# Edits to a minibinder against a FabZ family dehydratase

The target is a 3-hydroxyacyl-ACP dehydratase FabZ family protein from Paraburkholderia nemoris.

Target sequence: MAAVAAAFEPRADGVEVLAEARSAETLHFELRVPPTLVHFAGHFPGLPILPGVVQVHWAMHLAAEHVPAVRTLASVDRLKFMAPVPPGAVLNLTLAHDAARGRVQFAYRLSGRECASGVIVYREPA

Starting binder sequence: SAFRAFLRRRMRFLAVLRGVDVPEDPRALQRTVREAFGEDEFRELFNVTSPEGIERFDREVEALAQ

Modelled complex:
Amino acid sequence: MAAVAAAFEPRADGVEVLAEARSAETLHFELRVPPTLVHFAGHFPGLPILPGVVQVHWAMHLAAEHVPAVRTLASVDRLKFMAPVPPGAVLNLTLAHDAARGRVQFAYRLSGRECASGVIVYREPA
Amino acid sequence: SAFRAFLRRRMRFLAVLRGVDVPEDPRALQRTVREAFGEDEFRELFNVTSPEGIERFDREVEALAQ
Repeated sequence: MAAVAAAFEPRADGVEVLAEARSAETLHFELRVPPTLVHFAGHFPGLPILPGVVQVHWAMHLAAEHVPAVRTLASVDRLKFMAPVPPGAVLNLTLAHDAARGRVQFAYRLSGRECASGVIVYREPA
Repeated sequence: SAFRAFLRRRMRFLAVLRGVDVPEDPRALQRTVREAFGEDEFRELFNVTSPEGIERFDREVEALAQ
């Protein structure tokens, strides 16, 4: 039961939140992908790409700040990665909360086009 | 290295998401995560979709285990 809390360990080289807004059950974030993120140094030379696992991690971290149950008992489903995200990109992230089903749908858009999406599935702690 | 530590942290994160064991040994951790997500999804999550990319990923995990 302690392992989920460790998954949210903060990192200094995390995403930069430029703006945040709320519309009904949906949160909207404008995020900057810092070009200094350490994983860019380890990927293929000449084609630095933000890994999908980092996008999932950021979405879950932000979701957990507004839906604490996500930190406790969460999994992910329906992951899709449609376009690569370069260093310095500005992403729009939406988190759509369906409290009745215990889900948060996330979607990243780059220049108006969806580049990644998935569903965070959680349940309340016992 | 910082990149290897990043790989370990992200693999641990994925293991937790699937509710599976989180082994201390990086080789075991990688196997656990690959089994939990399946090869195709694992490769997408780490952007290692070519044979060369997979081999490089495996080398980094081996280095982490040392």

All structures and binding outcomes here are computed predictions, with no measurements behind them.

## Round 1: Leu17 to Phe

Changing Leu17 to Phe is likely to be very detrimental to binding, relative to the starting design. Leu17, in the binder's first helix, rests against target Met60 and Val76. The variant has no reliable binding pose, perhaps because a rigid aromatic ring fits poorly where leucine sits. Leu17 stays.

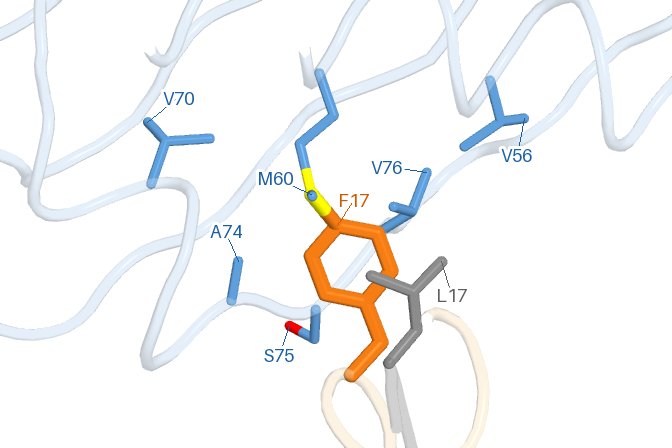
Leu17 to Phe near target Met60 and Val76, with the old side chain gray, the new one orange and target residues blue. Throughout, dashed lines are the polar contacts of just the one model drawn; a bond that most other predictions lack is treated as absent in the text.

## Round 2: Leu17 to Lys

Once Leu17 to Lys is introduced, the predicted interaction weakens. The variant cannot be placed on the target with confidence. Lysine is flexible, but its charge is probably costly beside the nonpolar target Met60 and Val76. The edit is dropped.

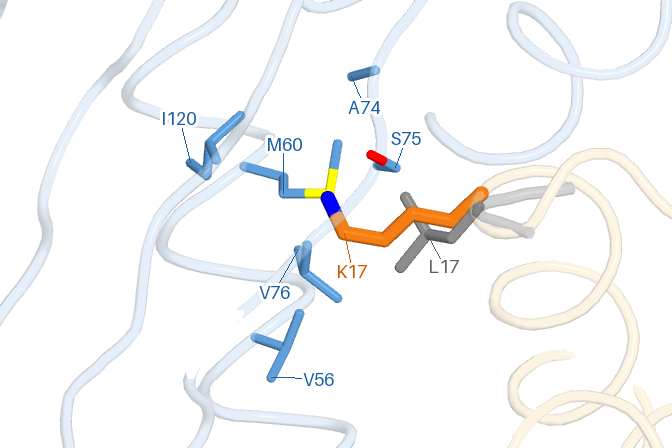
Leu17 to Lys, laid onto the earlier pose near target Met60 and Val76.

## Round 3: Arg10 to Phe and Glu44 to Arg

Together, Arg10 to Phe and Glu44 to Arg likely disfavor complex formation strongly. Arg10, in the first helix, lies against target Val53 and His57, while Glu44, in the third, only grazes target Gly52 and Phe81. No dependable pose emerges, and this round cannot separate the two edits. Neither is kept.

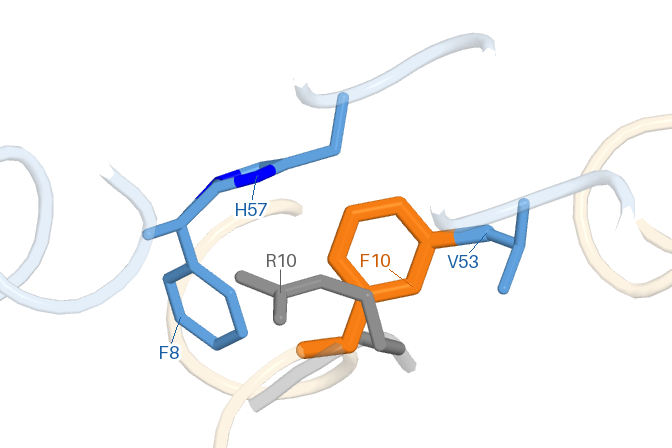
Arg10 to Phe near target Phe8, Val53 and His57.

## Round 4: Arg10 to Glu

What Arg10 to Glu does is boost predicted binding. Glutamate keeps the contacts with target Val53 and His57 and adds a hydrogen bond to His57. That bond may explain the gain, along with the removal of a positive charge near target Arg11.

Neighboring contacts also shift. Binder Phe13 and Val16 gain target Phe8 while losing Ala7 and Val4, respectively. Binder Leu17 gains target Ser75, and binder Phe3 loses target Gly42. The Glu10 variant becomes the best design so far.

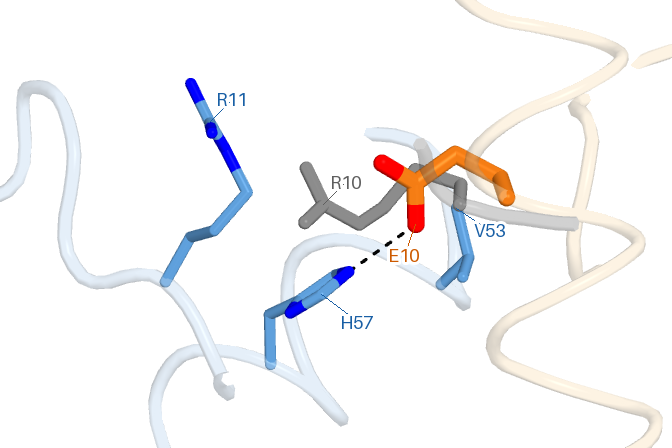
Arg10 to Glu near target Arg11, Val53 and His57.

## Round 5: Leu45 to Ile

Modeling suggests that, upon changing Leu45 to Ile, the binder loses much of its affinity. Leu45, in the third helix, forms backbone-to-backbone hydrogen bonds with target Gly52 and Val53 and nestles against both residues and Phe81. The variant has no trustworthy pose. Isoleucine is similarly hydrophobic but branches closer to the backbone, which may disturb this close approach. Leu45 is retained.

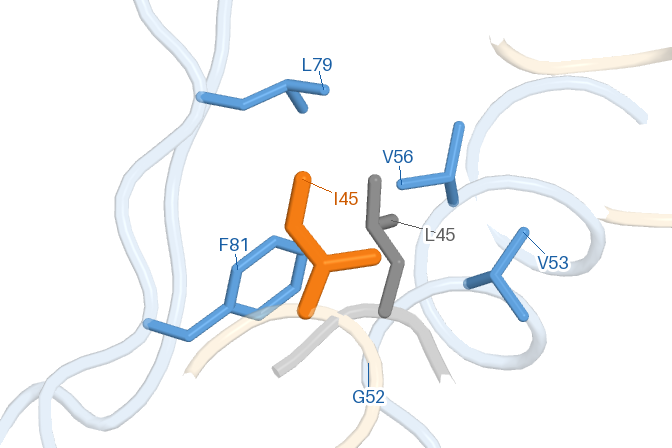
Leu45 to Ile near target Gly52, Val53 and Phe81.

## Round 6: Thr49 to Glu

Changing Thr49 to Glu is likely about neutral for binding, relative to the best design so far. Neither side chain makes steady contact with the target from this loop position, which probably explains the tolerance. Binder Phe13 picks up target Met60 without evident benefit. The edit is not carried forward.

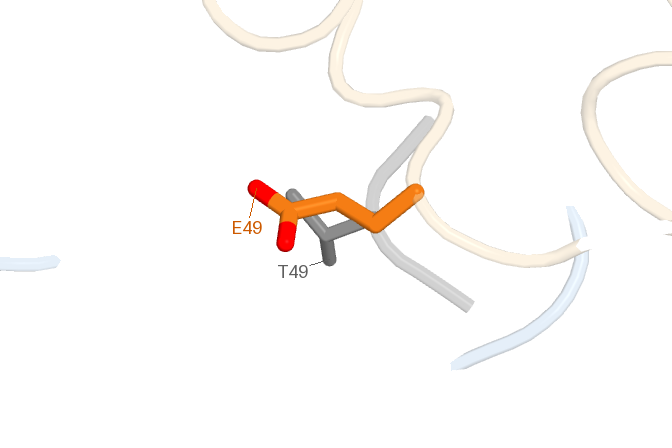
Thr49 to Glu, with no target residue close enough to be drawn.

## Round 7: Leu14 to Ser

With Leu14 to Ser in place, the modeled interaction weakens. Leu14, in the first helix, leans on target Val53, which the small, polar serine hardly reaches. Binder Glu44 also loses its backbone hydrogen bond to target Gly52 and its contact with Phe81, and binder Leu17 loses target Ser75. New contacts from binder Phe13 to target Met60 and binder Phe46 to target Val53 apparently do not compensate. Leu14 stays.

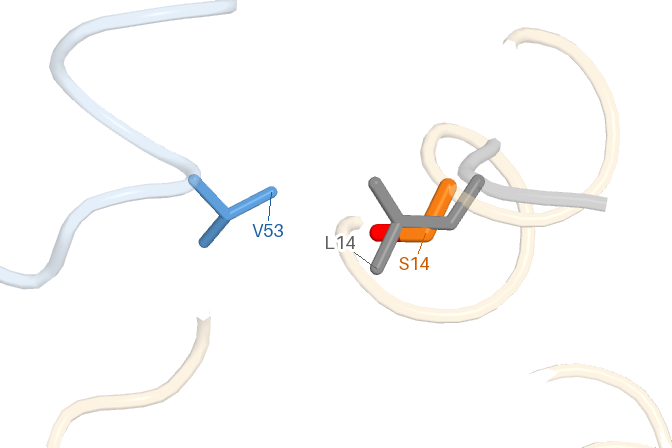
Leu14 to Ser beside target Val53.

## Round 8: Phe13 to Ser

Changing Phe13 to Ser likely disfavors complex formation by a wide margin. From the first helix, Phe13 spans target Phe8, Pro10, Val53, Val56 and His57. The variant has no reliable pose, presumably because serine leaves this broad, largely nonpolar patch uncovered. The edit is discarded.

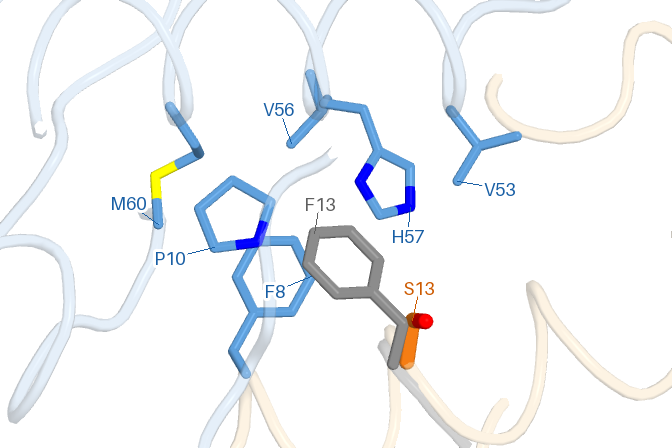
Phe13 to Ser among target Phe8, Pro10, Val53, Val56 and His57.

## Round 9: Phe13 to His and Arg18 to Ile

The joint effect of Phe13 to His and Arg18 to Ile is to reduce predicted binding sharply. Histidine offers a smaller, more polar ring to the patch that Phe13 covers. Isoleucine replaces a first-helix arginine that only brushes target Val76. The binding pose becomes uncertain, and either edit could be responsible. Both are dropped.

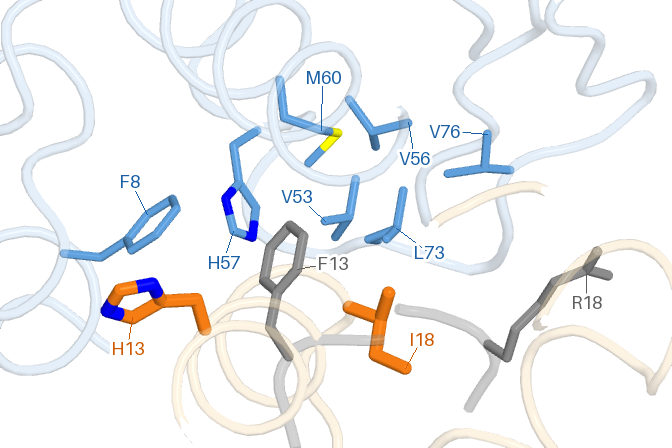
Phe13 to His and Arg18 to Ile near target Phe8, Val53, His57 and Val76.

## Round 10: Arg18 to Leu

Modeling suggests that, when Arg18 is changed to Leu, affinity falls steeply. No dependable pose remains, which the faint contact of Arg18 with target Val76 does not explain. In the starting design, however, this arginine hydrogen-bonds to the Val76 backbone, something a leucine side chain cannot do. The result also suggests that Ile18 could have contributed to the preceding loss. Arg18 is kept.

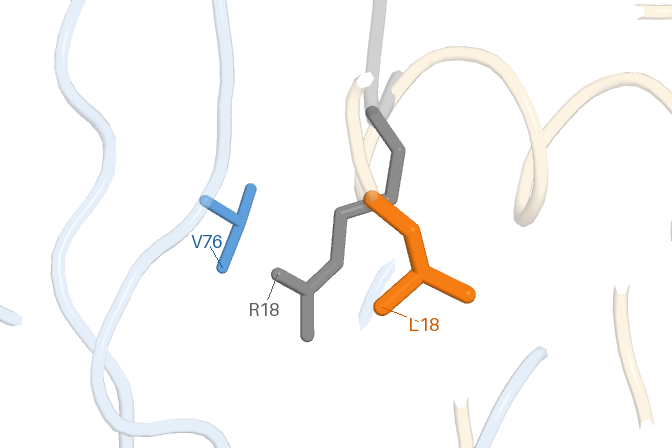
Arg18 to Leu beside target Val76.

## Round 11: Glu10 to Lys

Changing Glu10 to Lys is likely highly detrimental to binding, compared with the best design so far. The variant cannot be placed confidently. Lysine removes the carboxylate that hydrogen-bonds to target His57 and restores a positive charge near target Arg11. Glutamate outperforms both arginine and lysine here, suggesting a preference for an acidic side chain. Glu10 stays.

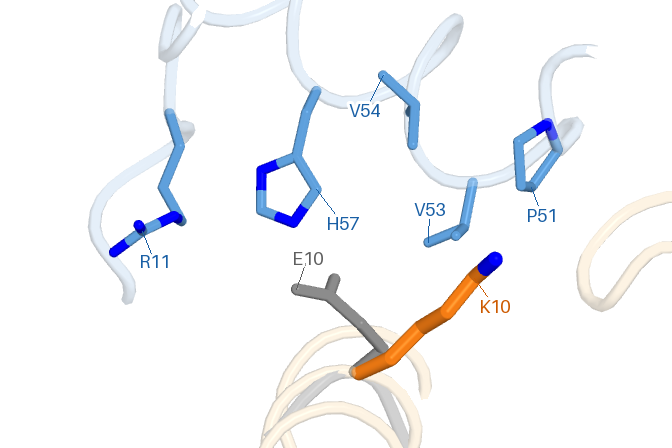
Glu10 to Lys, laid onto the earlier pose near target Arg11, Val53 and His57.

## Round 12: Glu41 to Met

Once Glu41 to Met is introduced, the predicted interaction strengthens. Glu41, in the third helix, makes only glancing contact with target Leu79 and Lys80. Methionine settles against Leu79 and Phe81, and its flexible, nonpolar chain probably suits them better than a carboxylate does. Met41 joins Glu10 in the best design so far.

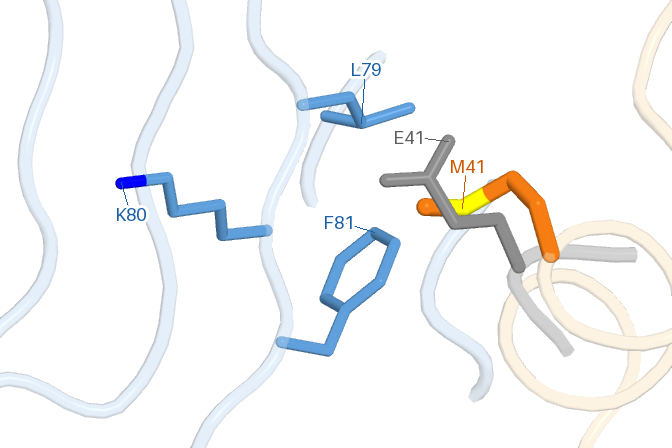
Glu41 to Met near target Leu79, Lys80 and Phe81.

## Round 13: Leu14 to Arg

Changing Leu14 to Arg likely disfavors complex formation severely. The leucine contact with target Val53 gives way to a long, charged side chain, and no reliable pose is found. Taken with the serine variant, this suggests that the position needs a nonpolar group against Val53. The edit is not kept.

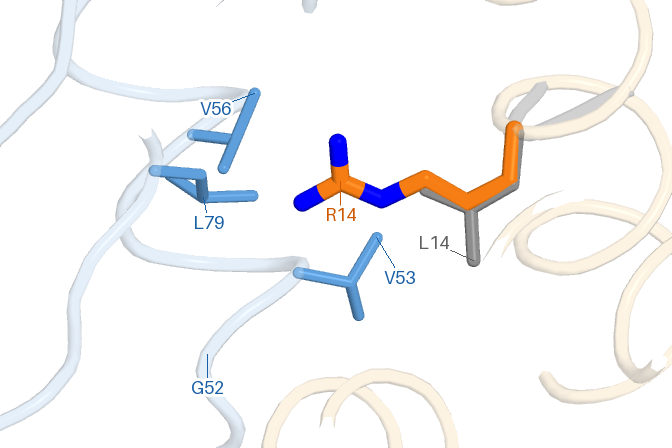
Leu14 to Arg, laid onto the earlier pose near target Val53, Val56 and Leu79.

## Round 14: Leu17 to Asn

What Leu17 to Asn does is lower predicted binding. Asparagine keeps leucine's contacts with target Ser75 and Val76 and adds a hydrogen bond to the Val76 backbone, but it loses Met60, which binder Phe13 now touches. Binder Arg9 also loses contact with target Arg11, and binder Asn47 loses its hydrogen bond to the target Ile49 backbone.

The new bond apparently does not make up for these losses. The phenylalanine, lysine and asparagine variants together point to a need for a medium-sized aliphatic side chain. Leu17 is retained.

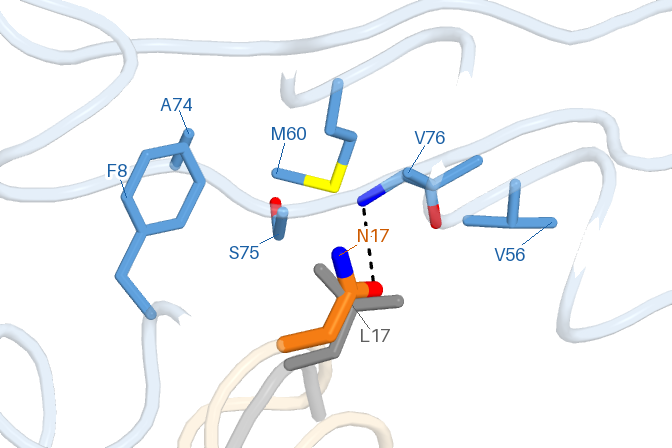
Leu17 to Asn near target Met60, Ser75 and Val76.

## Round 15: Glu52 to Lys

Modeling suggests that, upon changing Glu52 to Lys, the binder retains about the same affinity. Glu52, in the fourth helix, touches target Pro45, whereas lysine makes no lasting contact. Neither that contact nor the sign of the charge seems to matter much. The best design so far keeps Glu52.

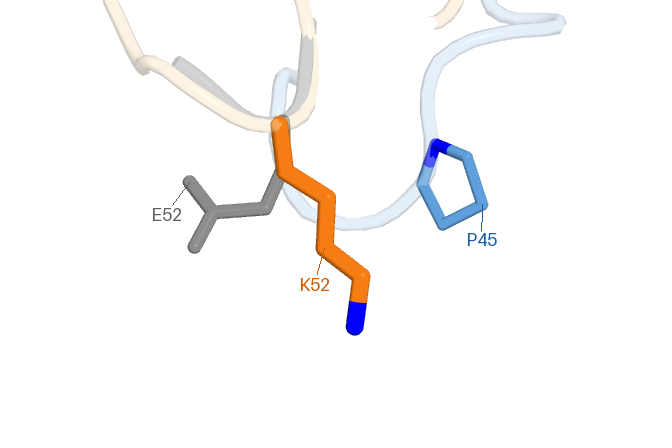
Glu52 to Lys beside target Pro45.

## Round 16: Glu44 to Arg and Asn47 to Gly

The combination of Glu44 to Arg and Asn47 to Gly is likely beneficial for binding, relative to the best design so far. Arg44 preserves the backbone hydrogen bond with target Gly52 and the contact with Phe81, and adds a hydrogen bond to the Phe81 backbone. In the following loop, Asn47 hydrogen-bonds to the target Ile49 backbone and lies against Ile49 and Pro51. Gly47 gives up that bond and only skims target Phe44, Ile49 and Pro51.

The added arginine bond or greater loop freedom could help, but neither edit is tested alone. Arg44 is tolerated here, which casts suspicion on Phe10 in round 3, although the background differs. Both edits are carried forward.

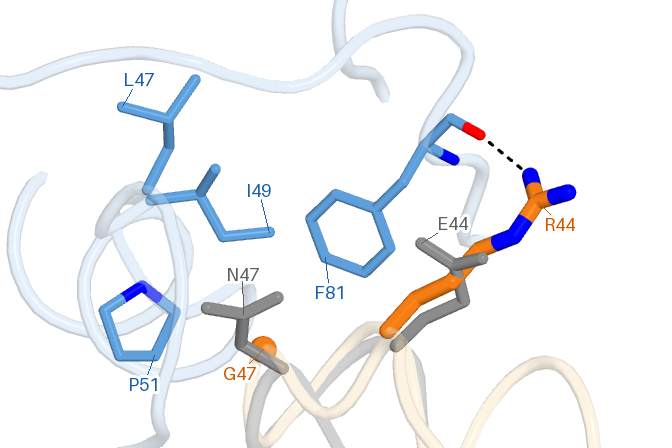
Glu44 to Arg and Asn47 to Gly near target Ile49, Pro51 and Phe81.

## Round 17: Leu45 to Tyr

After Leu45 is changed to Tyr, the modeled interaction weakens greatly. The variant has no dependable pose. A bulky ring may not fit between target Val53 and Phe81 while the backbone stays bonded to Gly52 and Val53. As with isoleucine, the result suggests a site that is selective for shape. Leu45 stays.

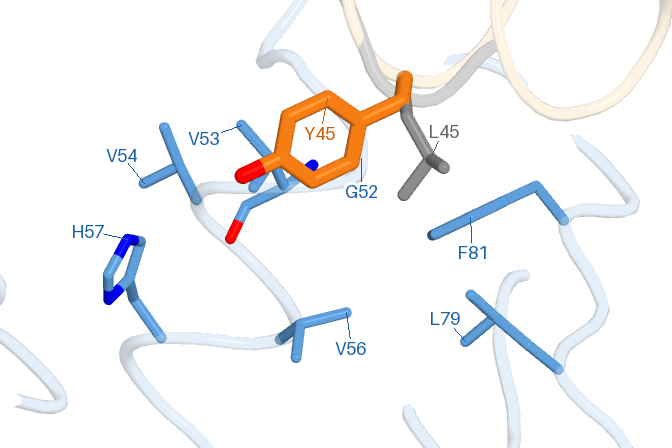
Leu45 to Tyr, laid onto the earlier pose near target Gly52, Val53 and Phe81.

## Round 18: Gly53 to Leu

Changing Gly53 to Leu likely disfavors complex formation. Binder Gly53, in the fourth helix, scarcely meets target Phe44, while leucine rests against it. The added contact does not explain the loss, though crowding is one possibility. The edit is dropped.

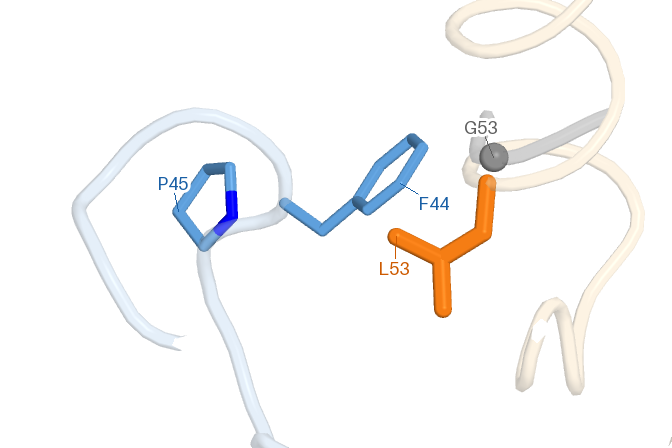
Gly53 to Leu near target Phe44 and Pro45.

## The final design

The best design overall comes from round 16 and carries Arg10 to Glu, Glu41 to Met, Glu44 to Arg and Asn47 to Gly. It is predicted to bind far better than the starting design, and its interface is modeled with confidence.

Final binder sequence: SAFRAFLRREMRFLAVLRGVDVPEDPRALQRTVREAFGEDMFRRLFGVTSPEGIERFDREVEALAQ

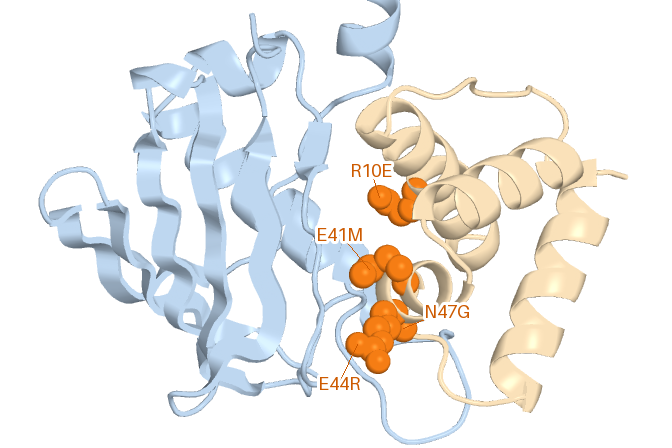
The final complex, with the target pale blue, the binder pale orange and the side chains that differ from the start shown as orange spheres.

## What this target wants from a binder

The predictions favor a nonpolar face on the binder's first helix: a large hydrophobic ring at position 13 over target Phe8, Val53, Val56 and His57, leucine at 14 against Val53, and leucine at 17 against Met60 and Val76. Beside this face, they favor glutamate at 10, hydrogen-bonded to target His57, and arginine at 18, for reasons that are less clear.

In the third helix, they favor leucine at 45, with its backbone bonded to target Gly52 and Val53, and a flexible nonpolar methionine at 41 against target Leu79 and Phe81. Arg44 and Gly47 are supported only as a pair. Binder positions 49 and 52 tolerate the charge changes tried.

The predictions argue against polar or charged replacements at binder positions 13, 14 and 17, a positive charge at 10, aromatic rings at 17 or 45, isoleucine at 45, and leucine at 18 or 53. An extra contact or hydrogen bond does not by itself ensure better predicted binding.